# Mutations in a minibinder against a Planktothrix calcium-binding protein

The binder covers a face of the Planktothrix calcium-binding protein where β-strands expose leucines and aromatic rings among polar side chains, bordered by loops. It is a 69-residue helical minibinder that meets this surface with helices 1 and 3.

Target sequence: MGSHNVVGNSSDLDQLSGGAGNDLLLANEGENLLCGGDDNDTLYSGQQNDTLNGGAGDDWLFGDLGDDLITGGTGKDYFVIGAGTGFDQITDFRVGEDFLVLAKGLTLNQLTIIQEGTSTLINLGDQPLVRLAGVQANLIISNSFQVLG

Starting binder: QSNAEARRQAIENIRRRFEEYGIDFSERAKRFAEFAKKEELSDKEQAEFPKLAREAFFDILEARWKRRQ

In silico complex, binder last:
């Protein structure tokens, strides 16, 4: 079965797929679609508005810059929230299973977590940082976060 | 393209991002070099390489954050 695939673009590729195996998908420019597939994947989409789907397995999802649409899929997924200028939407965050990983320089105390309709909005000061679709804000507590640094 | 060659290209991509943001890559380069020269990775190394990449990605995010401050 597939080895660990490293899939990257140095051109204007619009889609990266890992398939089976613990894959590293590394995009840079363009509005990309990254699909991890099965097993534990690491997706880094880079600039501009990207769409990330971790798939099955425990995945690490770096939207980075841009307004990204991020789906973790099944398994324990790690959504990295960081120093982008963008506002990401996570479509399927699972309380008690998935984690929001704060990039270096961010601390939980800097974040405001509020209810927005049926969803949770997480802000850094005045700037929207991430929206957790369909998640009640009062369920997002410190154990939903991992902090690096 | 072999897995080893793809791995080497990913390392070079990461190095270029470090250069773009003015981050010293020398310590990361030492760690990546062991993965770059191998044709096949052991099971342990297969688990370790993505972790090393993620550590480098966090360095990039931190540097970008500092530029905005």
């Amino acid at each position: 079965m597939g080895s660990h695939n490293v899939v990257g673009n140095s051109s204007d590729l619009d889609q990266l797929s890992g398939g089976a195996g613990n894959d590293l998908l590394l995009a840079n420019e363009g509005e990309n679609l990254l699909c991890g597939g099965d097993d534990n994947d690491t997706l880094y989409s880079g600039q501009q508005n990207d769409t990330l789907n971790g798939g099955a397995g425990d995945d690490w999802l770096f939207g980075d810059l841009g307004d990204d649409l991020i789906t973790g899929g099944t398994g324990k997924d790690y959504f990295v929230i960081g120093a982008g200028t963008g506002f990401d939407q996570i479509t399927d965050f699972r309380v008690g299973e998935d984690f929001l990983v704060l990039a270096k320089g961010l601390t939980l105390n800097q974040l405001t977590i509020i209810q927005e309709g049926t969803s949770t909005l997480i802000n850094l000061g005045d700037q929207p940082l991430v929206r957790l679709a369909g998640v009640q804000a009062n369920l997002i507590i410190s154990n939903s976060f991992q902090v690096l640094g | 393209q072999s897995n080893a060659e793809a791995r080497r290209q990913a390392i070079e991509n990461i190095r270029r991002r470090f250069e773009e943001y003015g981050i010293d890559f020398s310590e990361r380069a030492k760690r990546f070099a062991e993965f770059a020269k191998k044709e096949e990775l052991s099971d342990k190394e297969q688990a370790e390489f993505p972790k090393l990449a993620r550590e480098a990605f966090f360095d990039i995010l931190e540097a970008r954050w500092k530029r905005r401050q």

All structures and outcomes here are computed from models of the interface, not measured. Each design is built on and compared with the parent, the best design so far.

## Design 1: E34→V and P50→Q

The E34→V, P50→Q variant gives a large gain in predicted affinity. On helix 3, proline only grazes target T42, whereas glutamine hydrogen-bonds to it and to the backbone of target D23 and N40. Position 34, on helix 2, makes no steady contact before or after, so Q50 is the likelier cause, though it is not tested alone. Both mutations carry forward.

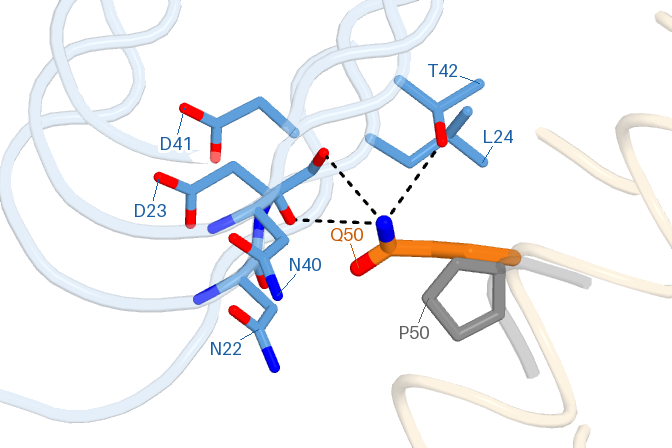
P50→Q near target D23, N40 and T42, with the old side chain gray, the new one orange and target residues blue. Only one of the repeated predictions is pictured each time, with dashes for its possible hydrogen bonds; the text goes by what most predictions agree on, which may be fewer bonds.

## Design 2: R28→S, L61→M and W65→E

Versus the parent, the R28→S, L61→M, W65→E variant is predicted to bind more strongly. On helix 3, M61 stays against target F62 and exchanges target D64 and A103 for V80, perhaps a better hydrophobic fit. E65 meets target A83 as tryptophan does, and position 28 on helix 2 remains outside the interface. Their contributions cannot be separated, and all three carry forward.

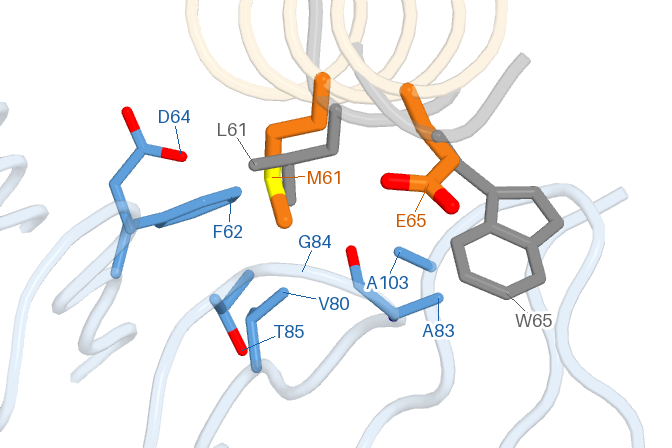
L61→M and W65→E near target F62, V80 and A83.

## Design 3: N13→A, F57→Y and R64→K

Next come N13→A, F57→Y and R64→K, which greatly hurt predicted binding. On helix 1, alanine gives up contact with target L26 and a hydrogen bond to target N28. On helix 3, the more polar Y57 loses target L24, while K64 keeps the salt bridge to target D64 but leaves target L65. Any of these losses could matter.

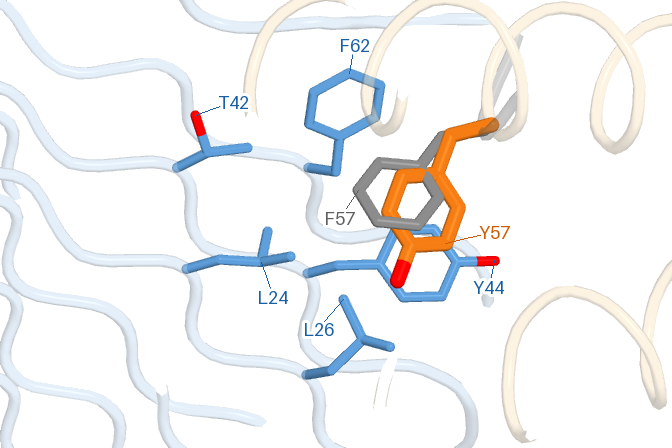
F57→Y among target L24, L26, Y44 and F62.

## Design 4: F49→V and F57→W

The F49→V, F57→W variant loses predicted affinity. Binder F49, on helix 3, rests against target N5 and L24, whereas valine scarcely reaches L24. The bulkier W57 trades target L26 for T42. Poorer coverage of the target's leucines may explain the result.

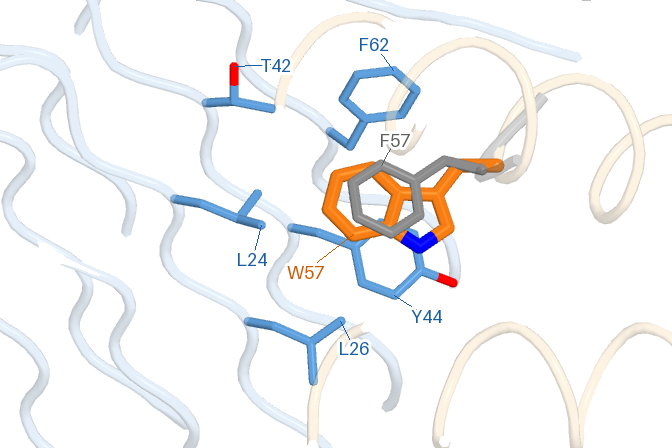
F57→W among target L24, L26, T42 and Y44.

## Design 5: R7→A, D59→E and E62→Y

Against the parent, the R7→A, D59→E, E62→Y variant is expected to bind about equally well. On helix 3, E59 preserves the salt bridge to target K104, and Y62 still lies against that lysine. A7, on helix 1, loses target N5 at little apparent cost. The parent is retained.

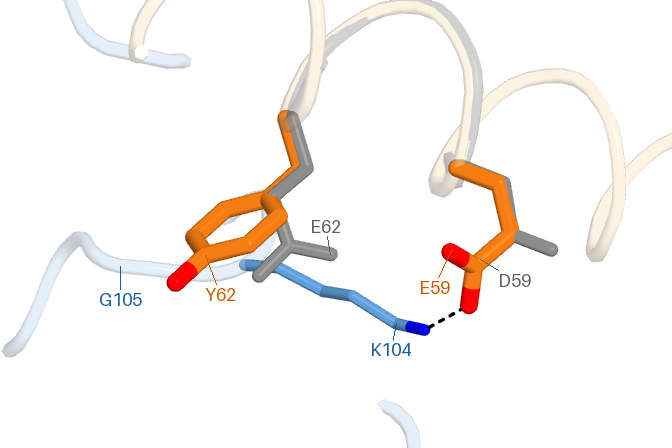
E62→Y and D59→E beside target K104 and G105.

## Design 6: R54→K and R64→L

Together, R54→K and R64→L sharply weaken modelled binding. On helix 3, K54 still contacts target T42, W60 and F62 but lacks arginine's hydrogen bond to T42, suggesting that charge alone cannot replace the guanidinium group. Uncharged L64 forfeits the salt bridge to target D64, and binder N13 and R17 also lose hydrogen bonds.

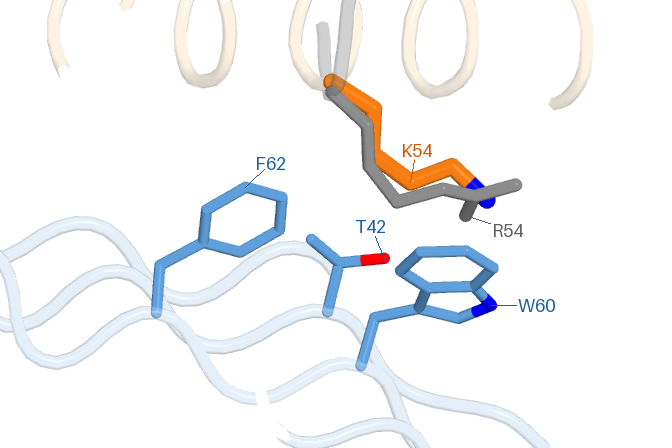
R54→K near target T42, W60 and F62.

## Design 7: R54→A, F58→D and E65→Q

The R54→A, F58→D, E65→Q variant shows a large loss of predicted affinity. A54 reaches only target F62. On helix 3, D58 gains a hydrogen bond to the target K104 backbone but abandons target W60, F62, V80 and V101, a hydrophobic patch probably ill suited to a carboxylate. Q65 keeps target A83.

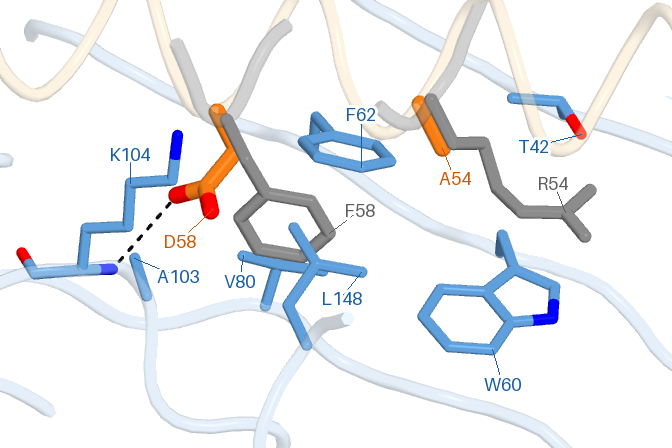
F58→D and R54→A near target W60, F62, V80 and K104.

## Design 8: Q46→M, F58→Q and D59→E

Relative to the parent, the Q46→M, F58→Q, D59→E variant is predicted to be much weaker. Q58 leaves most of the hydrophobic patch, so even a neutral polar residue seems unsuitable. On helix 3, M46 lacks glutamine's hydrogen bonds to target N5 and the N22 backbone. This time E59 also misses target K104.

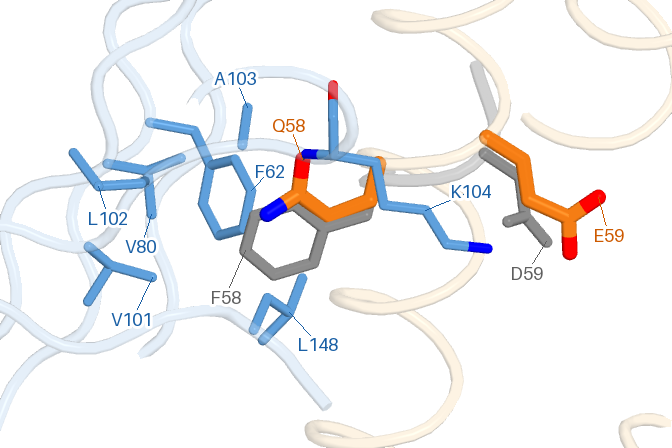
F58→Q and D59→E near target F62, V80, V101 and K104.

## Design 9: R54→F and E65→Q

Pairing R54→F with E65→Q severely impairs computed binding. F54 lies against target W60, F62 and L148 but cannot hydrogen-bond to target T42. Binder F58 loses target W60 and V101, possibly crowded by the new ring, and Q65 only brushes target A83.

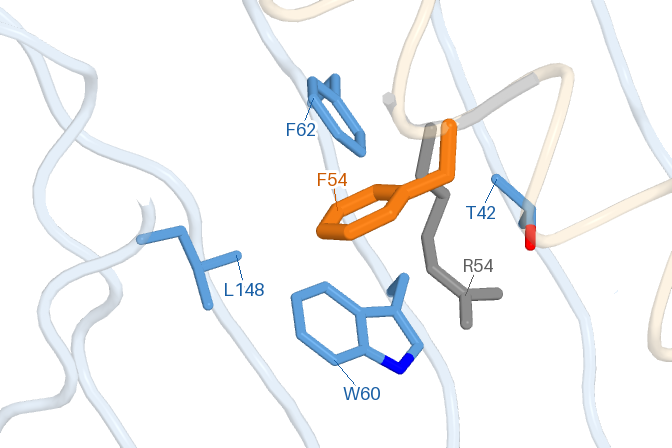
R54→F near target T42, W60, F62 and L148.

## Design 10: A53→Q and F57→L

For A53→Q with F57→L, predicted affinity falls steeply. Q53, on helix 3, maintains alanine's contact with target L24. L57 keeps target Y44 and F62 but loses L24 and L26, suggesting that leucine is too small to span this site.

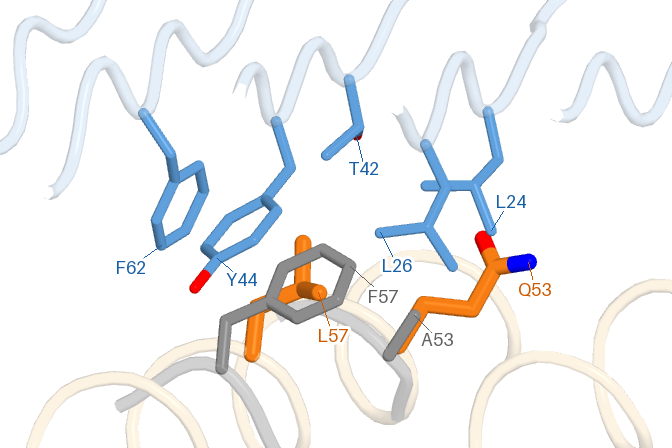
F57→L and A53→Q among target L24, L26, Y44 and F62.

## Design 11: N3→D, R7→M and Q9→N

Compared with the parent, the N3→D, R7→M, Q9→N variant is modelled as a roughly equal binder. D3 loses a hydrogen bond to the target S3 backbone, M7 loosens from target N5, and position 9 still skims target V7. This end of helix 1 appears tolerant, and the parent stays.

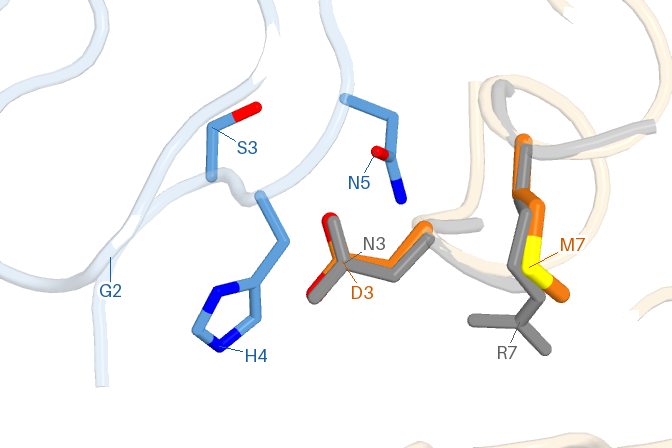
N3→D and R7→M beside target S3, H4 and N5.

## Design 12: R7→Q and Q46→T

Next are R7→Q and Q46→T, which hurt predicted binding. The shorter T46 keeps target S3 but loses the hydrogen bonds to target N5 and N22, while Q7 hardly meets N5. Since designs 5 and 11 tolerate replacing R7, position 46 is the likelier cause.

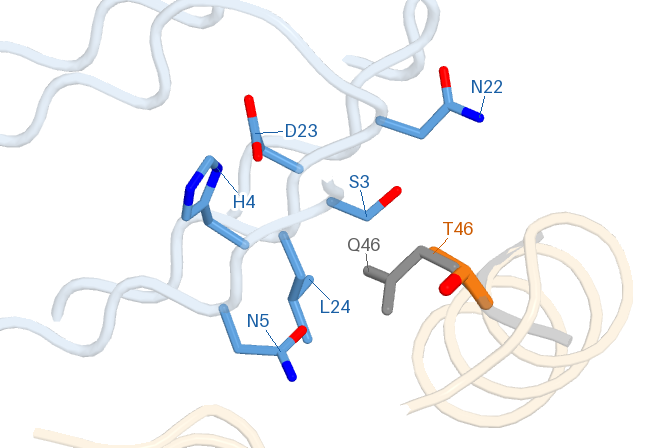
Q46→T near target S3, N5 and N22.

## Design 13: F49→M, R54→K and E65→D

The F49→M, R54→K, E65→D variant shows a large drop in computed affinity. K54 again lacks the hydrogen bond to target T42. M49 leaves target N5 and L24, D65 nearly loses target A83, and binder Q46 loses its hydrogen bonds, so the damage may be widely shared.

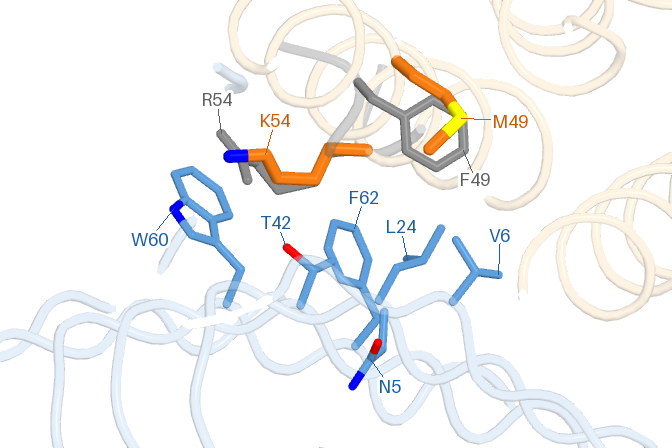
R54→K and F49→M near target N5, L24, T42 and W60.

## Design 14: R17→Y and Q46→F

Versus the parent, the R17→Y, Q46→F variant is expected to be weaker. On helix 1, Y17 retains target N28 and Y44 but not the hydrogen bond to the target A27 backbone. F46 spreads over target H4, V6, N22 and D23, packing that apparently fails to offset the lost hydrogen bonds.

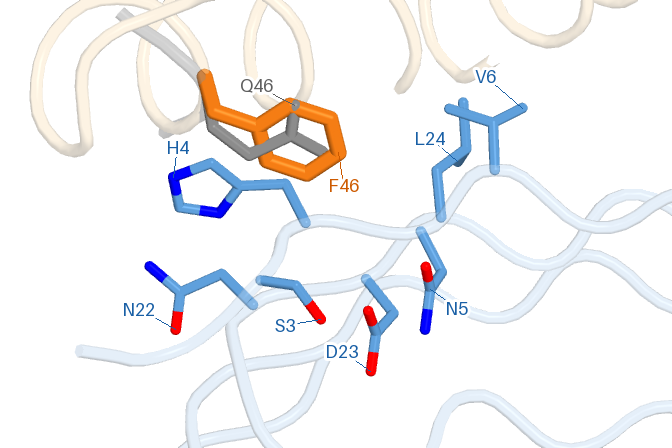
Q46→F near target H4, V6, N22 and D23.

## Design 15: Q46→I, R64→Y and E65→K

Combining Q46→I, R64→Y and E65→K greatly reduces modelled binding. I46 touches target N5 and N22 without hydrogen bonding, and Y64 replaces the salt bridge to target D64 with a hydrogen bond. K65 leaves target A83. Poorer polar pairing at both ends of helix 3 is a plausible explanation.

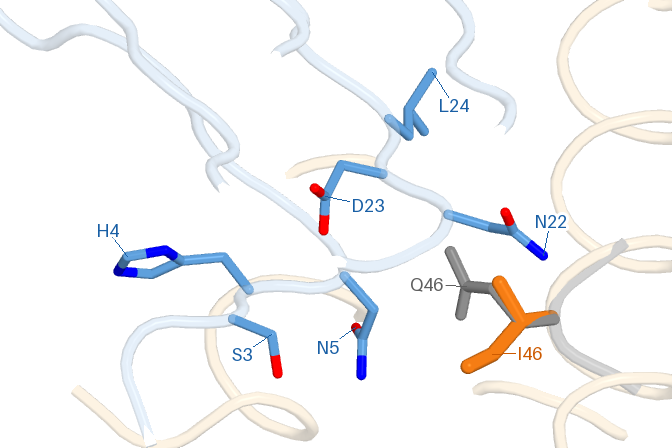
Q46→I near target S3, N5 and N22.

## Design 16: Q50→Y and R54→A

The Q50→Y, R54→A variant gives a large loss in predicted affinity. In the parent, both side chains hydrogen-bond to target T42. The variant cannot be placed reliably on the target, so its contacts offer no explanation.

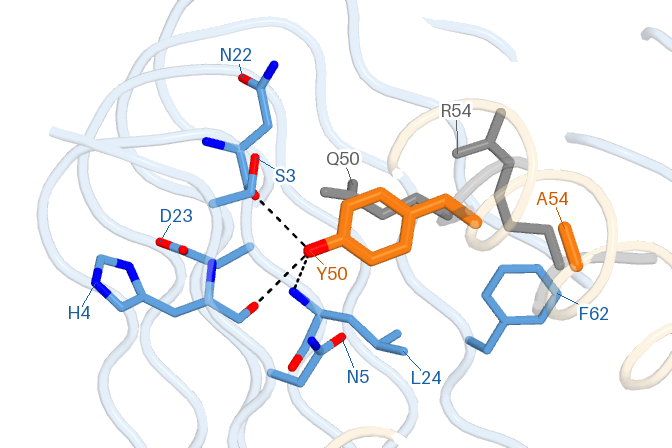
Q50→Y and R54→A with target N22, D23, L24 and F62.

## Design 17: I60→K and R64→W

Against the parent, the I60→K, R64→W variant is predicted to bind less strongly. W64 contacts target L65 and G84 but surrenders the salt bridge to target D64. On helix 3, K60 takes over that pairing, where isoleucine merely grazes target Y44. The relocated bridge apparently does not compensate.

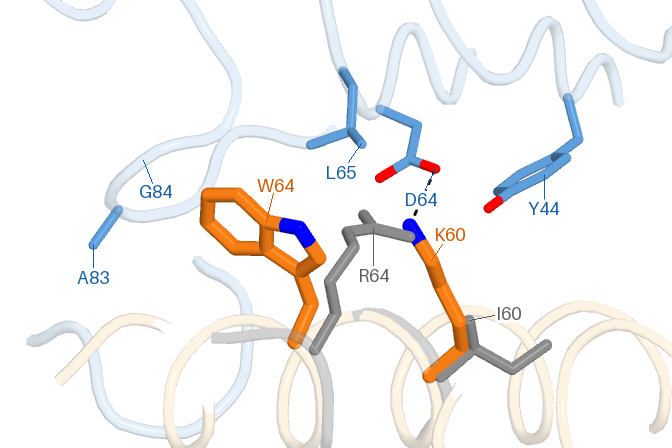
R64→W and I60→K near target Y44, D64, L65 and G84.

## Design 18: R17→E, D59→E and R68→E

Introducing R17→E, D59→E and R68→E weakens computed binding. None of these glutamates holds a steady contact. Position 17 loses target A27, N28 and Y44, and position 59 loses target K104. Binder R68, at the end of helix 3, hardly reaches target G84 and probably matters less.

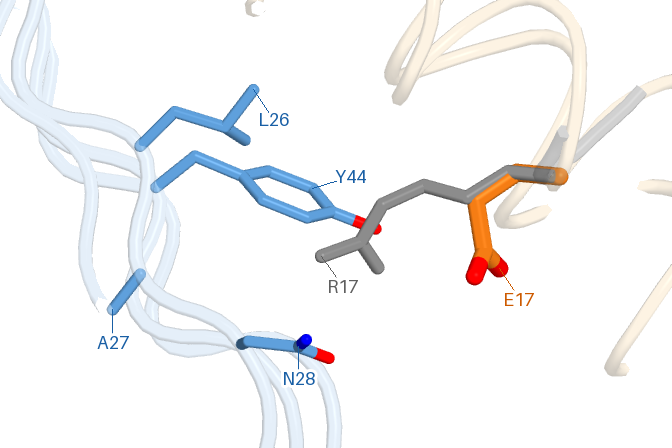
R17→E near target A27, N28 and Y44.

## The best design and what the predictions favor

Design 2 is the best overall, carrying R28→S, E34→V, P50→Q, L61→M and W65→E. Its predicted binding is far better than that of the starting binder, and its interface is modelled with confidence.

Final binder: QSNAEARRQAIENIRRRFEEYGIDFSESAKRFAVFAKKEELSDKEQAEFQKLAREAFFDIMEAREKRRQ

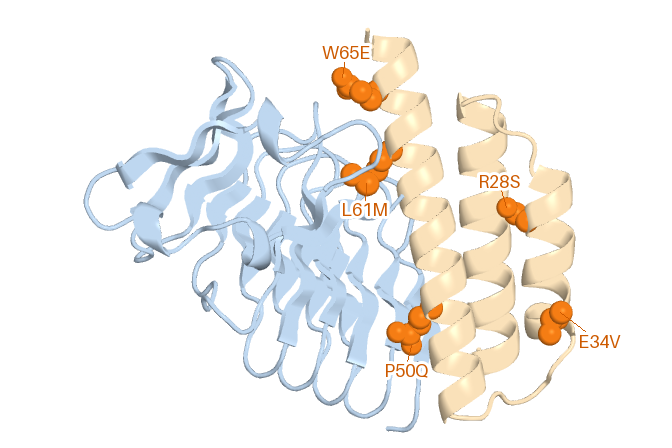
The final complex, with the target pale blue, the binder pale orange and side chains that differ from the start as orange spheres.

Because every design combines mutations, preferences at single positions are inferred. The predictions favor a hydrophobic center on binder helix 3: F57 spanning target L24, L26, Y44 and F62, and F58 covering the patch around target W60, V80 and V101, flanked by binder F49 and M61.

Around this center, they favor long polar side chains. Binder Q46 hydrogen-bonds to target N5 and N22, Q50 to target D23, N40 and T42, and R54 to target T42. Binder R64 pairs with target D64, while N13 and R17 on helix 1 engage the target's N28 loop.

Binder positions 3, 7, 9 and 62 appear more forgiving. The predictions disfavor polar residues at 58, a resized or hydroxylated side chain at 57, short or nonpolar residues at 46, and replacement of arginine at 54 or 64, even by lysine.